Client: The target is an RND efflux pump membrane fusion protein barrel-sandwich domain-containing protein.

Target sequence: MTLKPIVFLLALGPGAALAQEAERFDCLIDPSQVLEIGSATDGVIEQVFVSRGDSVKAGDMIAKLESKAEEAQLTYARERAQDMGPIEIARSKVTLLQKAADRATEMGKRNVMADAQVQEAQTSAEVAQLELRAAELDQNLAKLDLERVEAQLERREIRSPIDGIVITRMMGPGEYVYSQTPVAQLAQIDPLHVEVFLPTSMYDQVKAGQVARVYPAAPVGGEYDAKVIVVDKVFDAASDTFGVRLALANPEGKLPAGIDCTVSFPQP

Starting nanobody sequence: QLQLVESGGGLVQAGGSMRLSCAASGSFRYYASGWHRQAPGKQRELVAAIILRLPNYDDSVKGRFTISRDNTKNTVYLQMNSLKVEDTAVYYCARRPLSDRTKLYWGQGTQVTVSS

This is the structural model for those sequences.
């Protein structure tokens, strides 16, 4: 009996039927944000603390404006807010005059002091109390002024609002900036955004929250899972497509932004 | 400030071929691109568009025209084959940022004339 090896092996090996290939669509891997960071105030840049390619965290100082005048104002406001002298004087007066009023009241009860003298001592103690309240108010106003001056000095500091990478340093030390002048450009690359454009015929096949497989182009390569976060409801009539945005986690920042990719959407 | 420069137009016999080019002064990876045409006395009409590598064509040019892009040259091409007299028009390159669907940039146009 001759074996039927050709027909048996070929008939069992329609590898194309067993190798199911999900269709892949072209995509772009981009930063999730690109921000131009500028000054809140006018002034001369004293120092820039970042260079192209640096990583920053939210709150990190990007640049500082010259601030010697603001620093002097802060020193003055702090000394005024910390000065306890006027309050200590007013408290000593209250202590003295209240004791005198207490004695005068007692002596008036015994008919040893005239009512007019008792009332004068009581009024003097009340005035001392009002003077203490005025001194307390003045110190509270000085503390508020200190807060105002601290806020003004903070406006001389240009800080990152995001965790990200410095794309461009636009300004350097000694340059004059106006309010809103960009000093640096930052990119947030964790997460990344994956932008895909799909034929409108697929609109019902893609939902927010769905996981898709992203394949960065060579030489970067690799396979990553990303989650659909936006399905555009406004179609592009010219291309007959709709946009889909995915979020791709990049916690170590190892995957660069600004690269091409392909993406597949597995069927449930 | 995006500037678009068309080239490649001219006179061609019916049944012939021609390639239009649209060079831009900026990066292409963030734009959708297209070609429009305006024949004398007619409204400007879409001919072809491309977003990433997904082309779309007006029915009148399907199978005859091919839109493509070359990111290294910042250029979008329209390959026009089997040209007809009806294809005679001024051809305009258009681009739209992916990030802002309300902005549409136009080239100055290039004349394509198909003679019988």
């Amino acid at each position: 009996m001759t074996l039927k090896p050709i027909v048996f092996l070929l008939a069992l090996g329609p590898g194309a039927a067993l190798a199911q290939e999900a269709e892949r669509f072209d995509c772009l891997i981009d930063p999730s944000q690109v921000l131009e960071i500028g000054s809140a105030t006018d002034g001369v840049i004293e120092q820039v603390f970042v260079s192209r390619g640096d990583s920053v965290k939210a709150g990190d100082m990007i640049a500082k404006l010259e601030s010697k005048a603001e620093e002097a104002q802060l020193t003055y406001a702090r000394e005024r807010a910390q000065d306890m002298g006027p309050i200590e004087i007013a408290r000593s007066k209250v202590t003295l005059l209240q004791k005198a009023a207490d004695r005068a009241t007692e002596m008036g009860k015994r008919n040893v002091m005239a009512d007019a003298q008792v009332q004068e001592a009581q009024t003097s103690a009340e005035v001392a109390q009002l003077e203490l309240r005025a001194a307390e108010l003045d110190q509270n106003l000085a503390k508020l002024d200190l807060e105002r001056v601290e806020a003004q000095l903070e406006r001389r500091e240009i800080r990152s609002p995001i965790d990200g990478i410095v794309i461009t340093r636009m300004m350097g030390p000694g340059e004059y900036v106006y309010s809103q002048t960009p000093v640096a450009q930052l990119a947030q690359i964790d997460p990344l955004h994956v932008e895909v454009f799909l034929p409108t015929s697929m609109y019902d096949q893609v939902k927010a929250g769905q996981v898709a497989r992203v394949y960065p182009a060579a030489p970067v390569g690799g396979e990553y899972d990303a989650k659909v976060i936006v399905v555009d409801k406004v179609f592009d009539a010219a291309s007959d497509t709709f946009g889909v945005r995915l979020a791709l986690a990049n916690p170590e920042g190892k995957l660069p932004a600004g690269i091409d990719c392909t993406v597949s959407f597995p069927q449930p | 400030q995006l500037q678009l420069v068309e080239s490649g137009g001219g006179l061609v016999q019916a049944g012939g071929s021609m390639r239009l080019s649209c060079a831009a002064s900026g990066s292409f990876r963030y734009y959708a691109s297209g070609w429009h045409r305006q024949a004398p006395g007619k409204q400007r009409e879409l001919v072809a568009a491309i977003i990433l590598r997904l082309p779309n064509y007006d029915d009148s040019v399907k199978g005859r025209f091919t839109i493509s892009r070359d990111n290294t040259k910042n250029t979008v091409y329209l390959q026009m084959n089997s040209l007809k007299v009806e294809d005679t028009a001024v051809y305009y390159c258009a681009r739209r940022p992916l990030s802002d669907r309300t902005k549409l940039y136009w080239g100055q146009g290039t004349q394509v004339t198909v003679s019988s």

Consultant: All structures and binding effects here are computed predictions, not measurements.

Client: Numbering each chain sequentially, what does R29->Y + R53->Y do to the nanobody?

Consultant: Predicted binding is greatly reduced. In the parent, R29 in CDR1 forms a salt bridge with target D260 and a hydrogen bond to the backbone of target I259, while R53 in CDR2 pairs with target D26. The variant has no reliable pose, but removing both positive charges opposite these aspartates is a plausible cause.

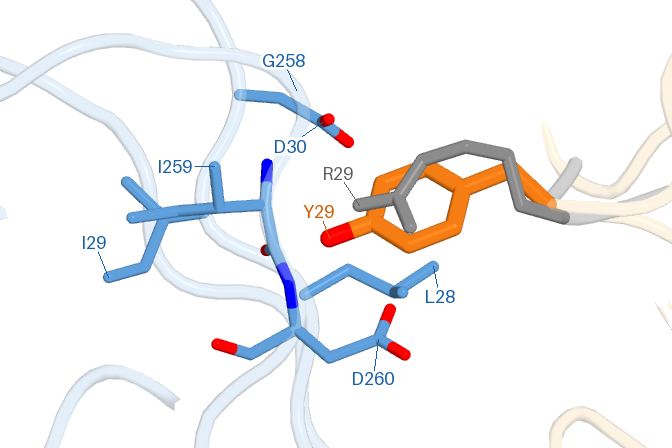
R29->Y on the parent's pose near target L28, I259 and D260, with the old side chain gray, the new one orange and target residues blue. The close-ups each come from a single predicted structure, whose polar contacts are dashed; the text follows the consensus of the predictions, so the two can differ.

Client: What about A49->L + R101->W?

Consultant: It comes out far behind in the prediction. Binder A49 sits against target A238, and R101 in CDR3 hydrogen-bonds to the backbone of target V234. Leucine may crowd the first site, or tryptophan may lose the bond at the second. Without a dependable model of the complex, neither can be singled out.

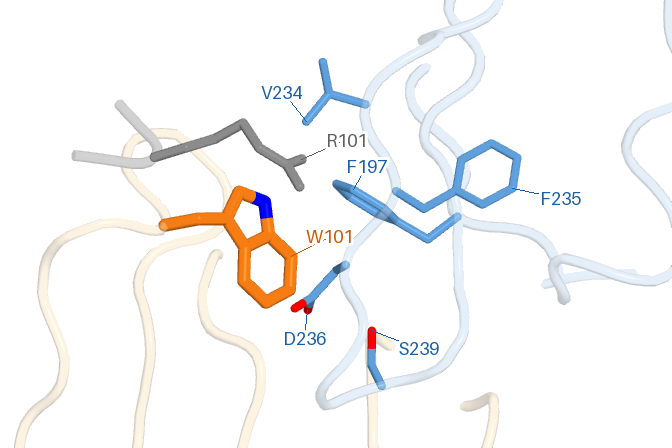
R101->W beside target V234, F235 and D236.

Client: And L54->Y + R101->L?

Consultant: This step is predicted to be strongly deleterious. The parent's L54 in CDR2 touches target L198, and tyrosine puts a rigid ring in its place. Leucine at binder position 101 lacks arginine's charge and side-chain hydrogen-bond donors. The new contacts cannot be modelled with confidence.

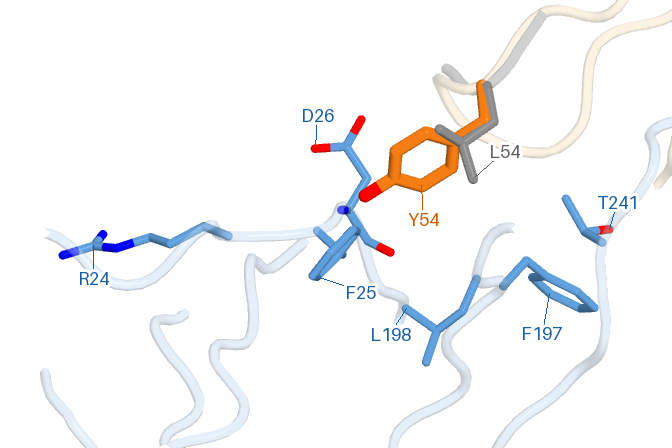
L54->Y on the parent's pose near target F197, L198 and T241.

Client: How does L52->Y + L54->F fare?

Consultant: Predicted binding is sharply reduced. Binder L52 nestles against target strand residues D26, C27, L28 and F197, with binder L54 nearby on target L198. Two aromatic rings may fit this surface less well than the leucines, though there is no trustworthy pose to confirm it.

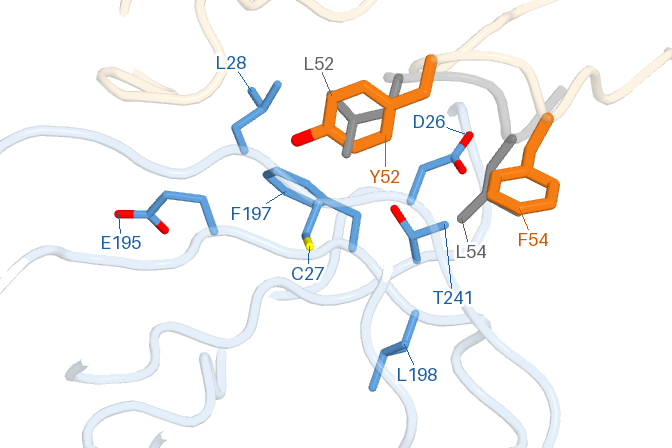
L52->Y + L54->F among target D26, L28, F197 and L198.

Client: What happens with I51->Y + L54->T?

Consultant: It falls far behind the parent in the prediction. Binder I51 rests on target F197 and S239. Tyrosine needs more room there, while threonine offers target L198 less hydrophobic surface than leucine. Either could matter, and the variant's placement is uncertain.

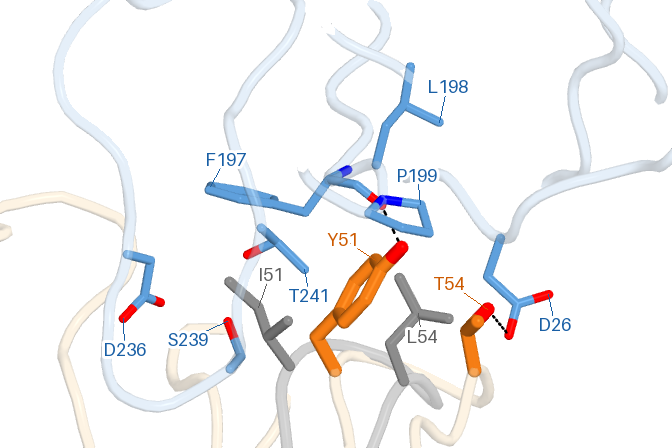
I51->Y + L54->T near target F197, L198 and S239.

Client: And L54->V + R101->E?

Consultant: The pair is predicted to be highly deleterious. Valine shortens the side chain that reaches target L198, and glutamate reverses a charge near target V234 and D236. Repulsion from that aspartate is plausible, but no convincing complex emerges.

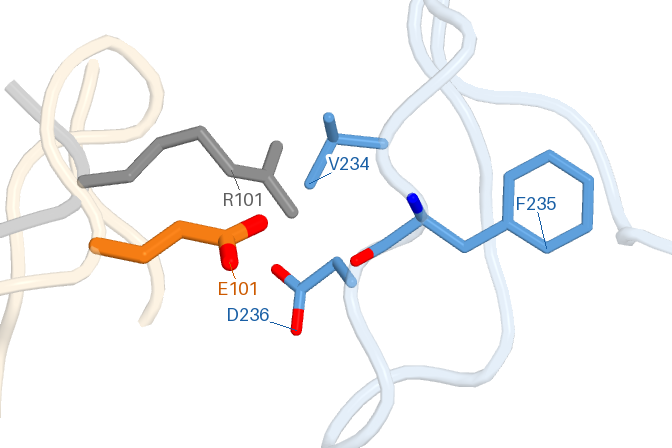
R101->E on the parent's pose beside target V234, F235 and D236.

Client: What does R53->K do?

Consultant: Predicted binding is improved, and this variant becomes the parent. Lysine keeps the positive charge and still lies against target D26, although arginine's salt bridge is absent from this model. Elsewhere, binder Y30 gains a contact with target L28. The loops may settle more favorably, but the local contacts alone do not explain the gain.

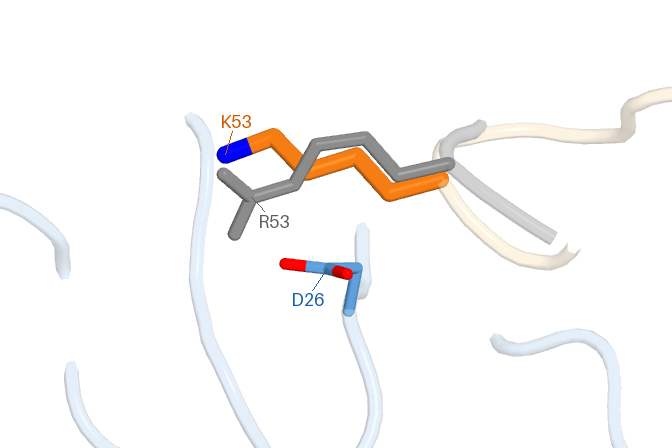
R53->K next to target D26.

Client: What about L52->W + R96->D?

Consultant: It comes out far behind the new parent in the prediction. Binder R96 in CDR3 forms a salt bridge with target D236, which an aspartate would be expected to repel. Tryptophan also adds bulk where binder L52 meets the target strands. With no reliable pose, this step cannot separate the two effects.

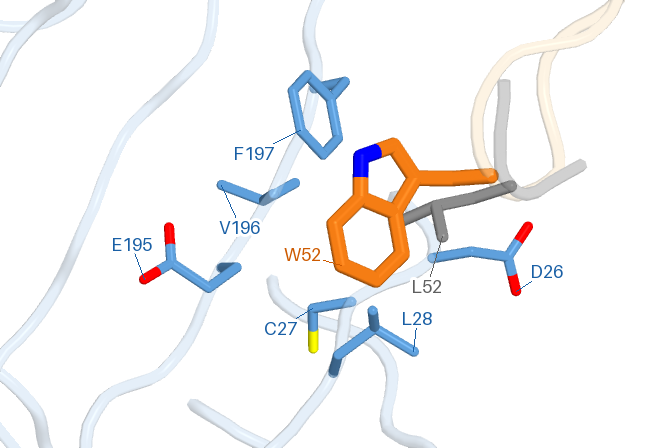
L52->W on the parent's pose near target D26, C27, L28 and F197.

Client: And L52->W alone?

Consultant: Predicted binding is reduced, though less severely. Tryptophan keeps leucine's partners and adds target E195 and V196, but binder R29 loses a salt bridge to target D30, and binder Y30 stops packing against that same aspartate. The larger ring may gain local contacts at CDR1's expense. The comparison also suggests that R96->D does additional harm in the previous step.

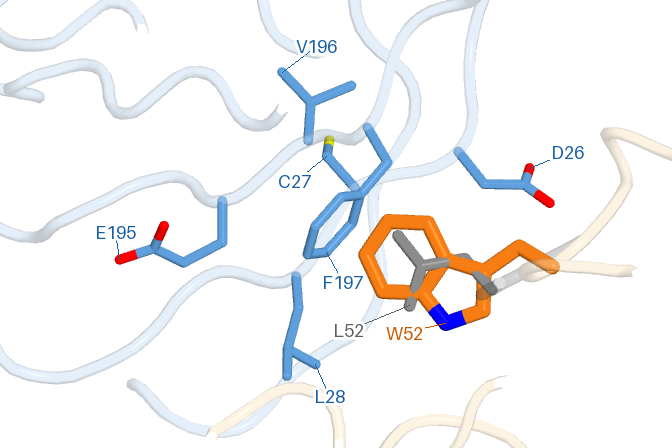
L52->W among target D26, L28, E195, V196 and F197.

Client: How does L54->Y do by itself?

Consultant: It is predicted to be strongly deleterious. In this parent, L54 touches target L198, P199 and T241, whereas the tyrosine variant cannot be placed confidently. Here a single mutation accounts for the loss, perhaps because a broad, rigid ring fits poorly against these residues.

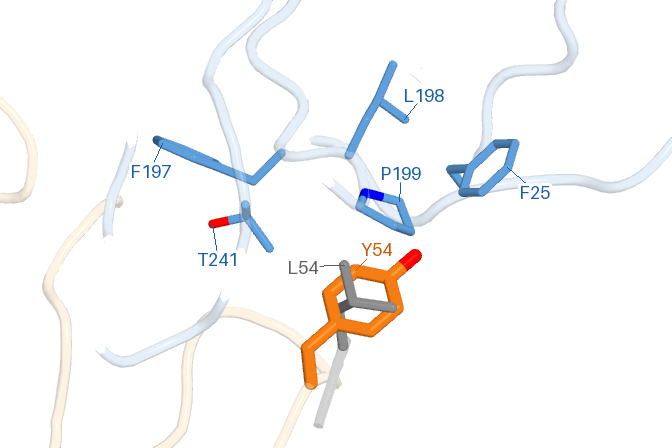
L54->Y near target L198, P199 and T241.

Client: What about L52->N + R101->V?

Consultant: Predicted binding is greatly reduced. Asparagine puts a polar amide where leucine covers hydrophobic target L28 and F197, and valine's side chain cannot hydrogen-bond to the backbone of target V234. Both explanations are inferences from the parent, since the variant's binding mode is unresolved.

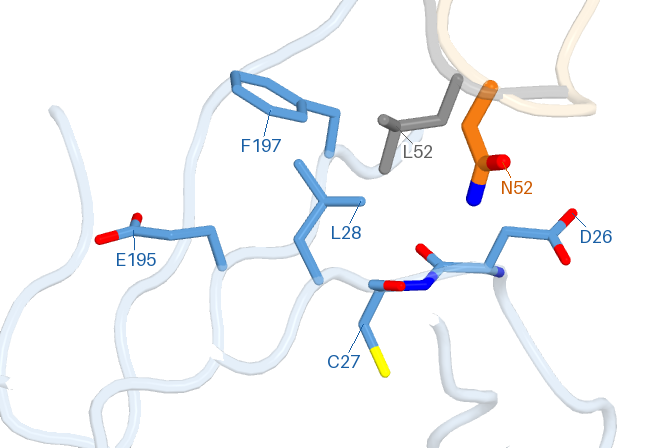
L52->N on the parent's pose beside target D26, L28 and F197.

Client: And L54->I + R96->W?

Consultant: This one ends up far behind in the prediction. Tryptophan cannot replace the salt bridge to target D236. Isoleucine stays hydrophobic but branches closer to the backbone, which may alter the fit against target L198, P199 and T241. No dependable pose shows which matters more.

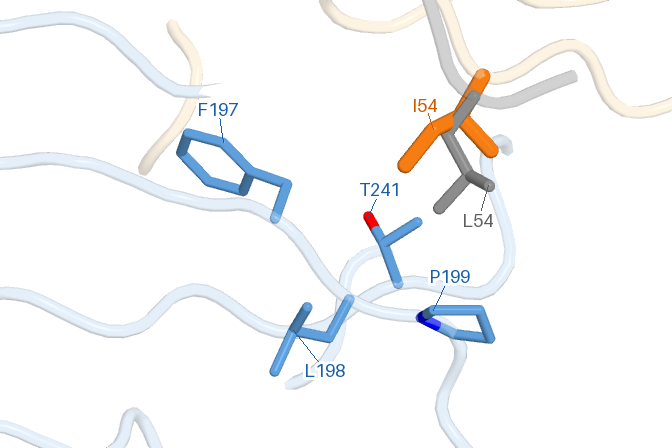
L54->I near target F197, L198, P199 and T241.

Client: What comes of F28->I + Y30->R?

Consultant: The pair is predicted to be beneficial, and both mutations join R53->K in the parent. Binder R30 keeps tyrosine's contact with target L28 and replaces its hydrogen bond to target D30 with a salt bridge. Meanwhile, binder R29 loses its own bridge to target D30, its contact with target G258 and its bond to the backbone of target I259. Binder position 28 has no consistent target contact before or after, but could influence the loop's shape, so neither mutation can take sole credit.

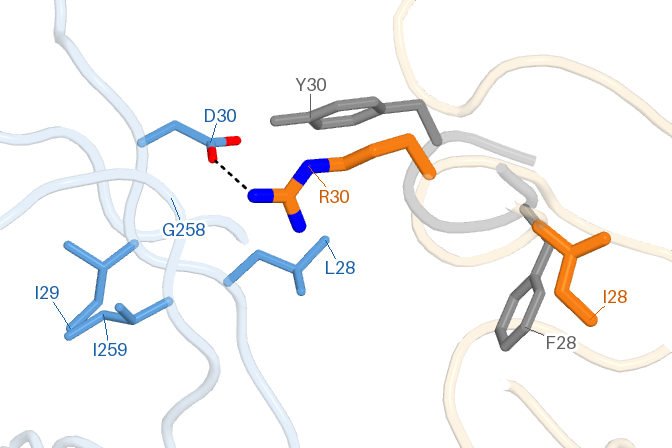
F28->I + Y30->R near target L28, D30, G258 and I259.

Client: How about A49->K + L54->Y?

Consultant: Predicted binding is sharply reduced. A long, charged lysine replaces the small alanine facing target A238, and tyrosine replaces the leucine on target L198 and P199. The new contacts are uncertain. Because L54->Y is already deleterious alone in an earlier parent, this says little about lysine itself.

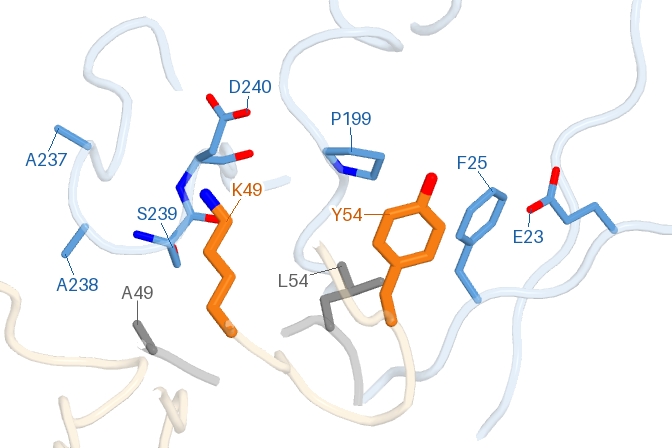
A49->K + L54->Y near target P199, A238 and S239.

Client: And R30->Y + L54->R?

Consultant: It comes out ahead in the prediction and becomes the parent. The restored binder Y30 lies against target L28 and D30, trading the salt bridge for a hydrogen bond. Binder R54 keeps leucine's contact with target P199 but not target L198. Binder R29 regains its bond to the backbone of target I259, while binder I51 loses a contact with target T241 and binder K53 loses a salt bridge that the previous parent makes to target D26. Arginine's flexibility may let it fit where rings or beta-branched side chains do not, but these mixed changes give no clear explanation, and neither mutation is isolated.

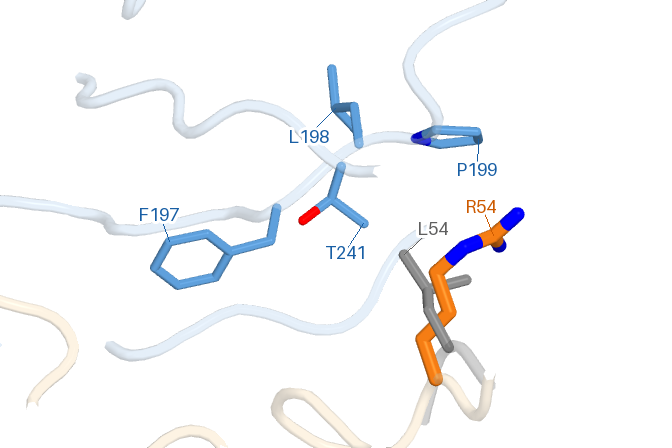
L54->R beside target F197, L198, P199 and T241.

Client: Which design is best overall?

Consultant: The one carrying F28->I + R53->K + L54->R. Its predicted binding is greatly improved over the start, and its interface is modelled with moderate confidence.

Final sequence: QLQLVESGGGLVQAGGSMRLSCAASGSIRYYASGWHRQAPGKQRELVAAIILKRPNYDDSVKGRFTISRDNTKNTVYLQMNSLKVEDTAVYYCARRPLSDRTKLYWGQGTQVTVSS

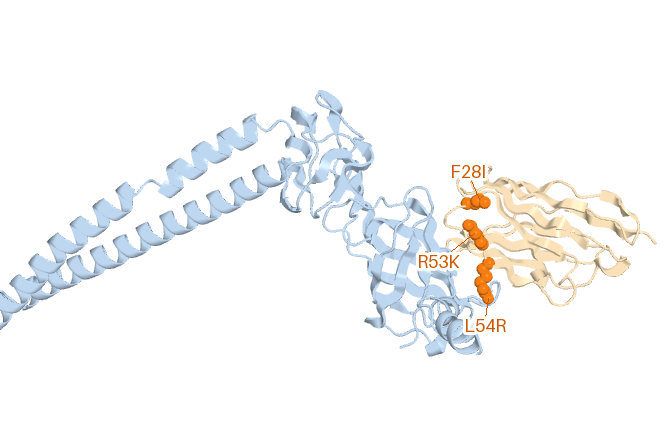
The whole final complex, with the target pale blue, the binder pale orange and the side chains that differ from the start as orange spheres.

Client: What does this target want from a binder?

Consultant: The predictions favor an aliphatic center with polar and positive groups around it. Binder I51, L52 and L98 cover target F197, and binder L52 also reaches target L28. Around them, binder R29 pairs with target D260, binder R96 and R101 meet target D236, and binder Y30 hydrogen-bonds to target D30. Opposite target D26, lysine is preferred to arginine at binder position 53. Binder L46, A49 and N56 hold the target loop at A238, while binder position 54 accommodates leucine or arginine beside target P199.

The predictions most clearly disfavor tryptophan at binder position 52, tyrosine at 54 and, alongside that tryptophan, aspartate at 96. Enlarging binder A49 or I51, or replacing binder R29 or R101, also looks risky, though that evidence comes only from paired mutations. Overall, they favor keeping the central side chains modest in size and positive charges near the target's aspartates.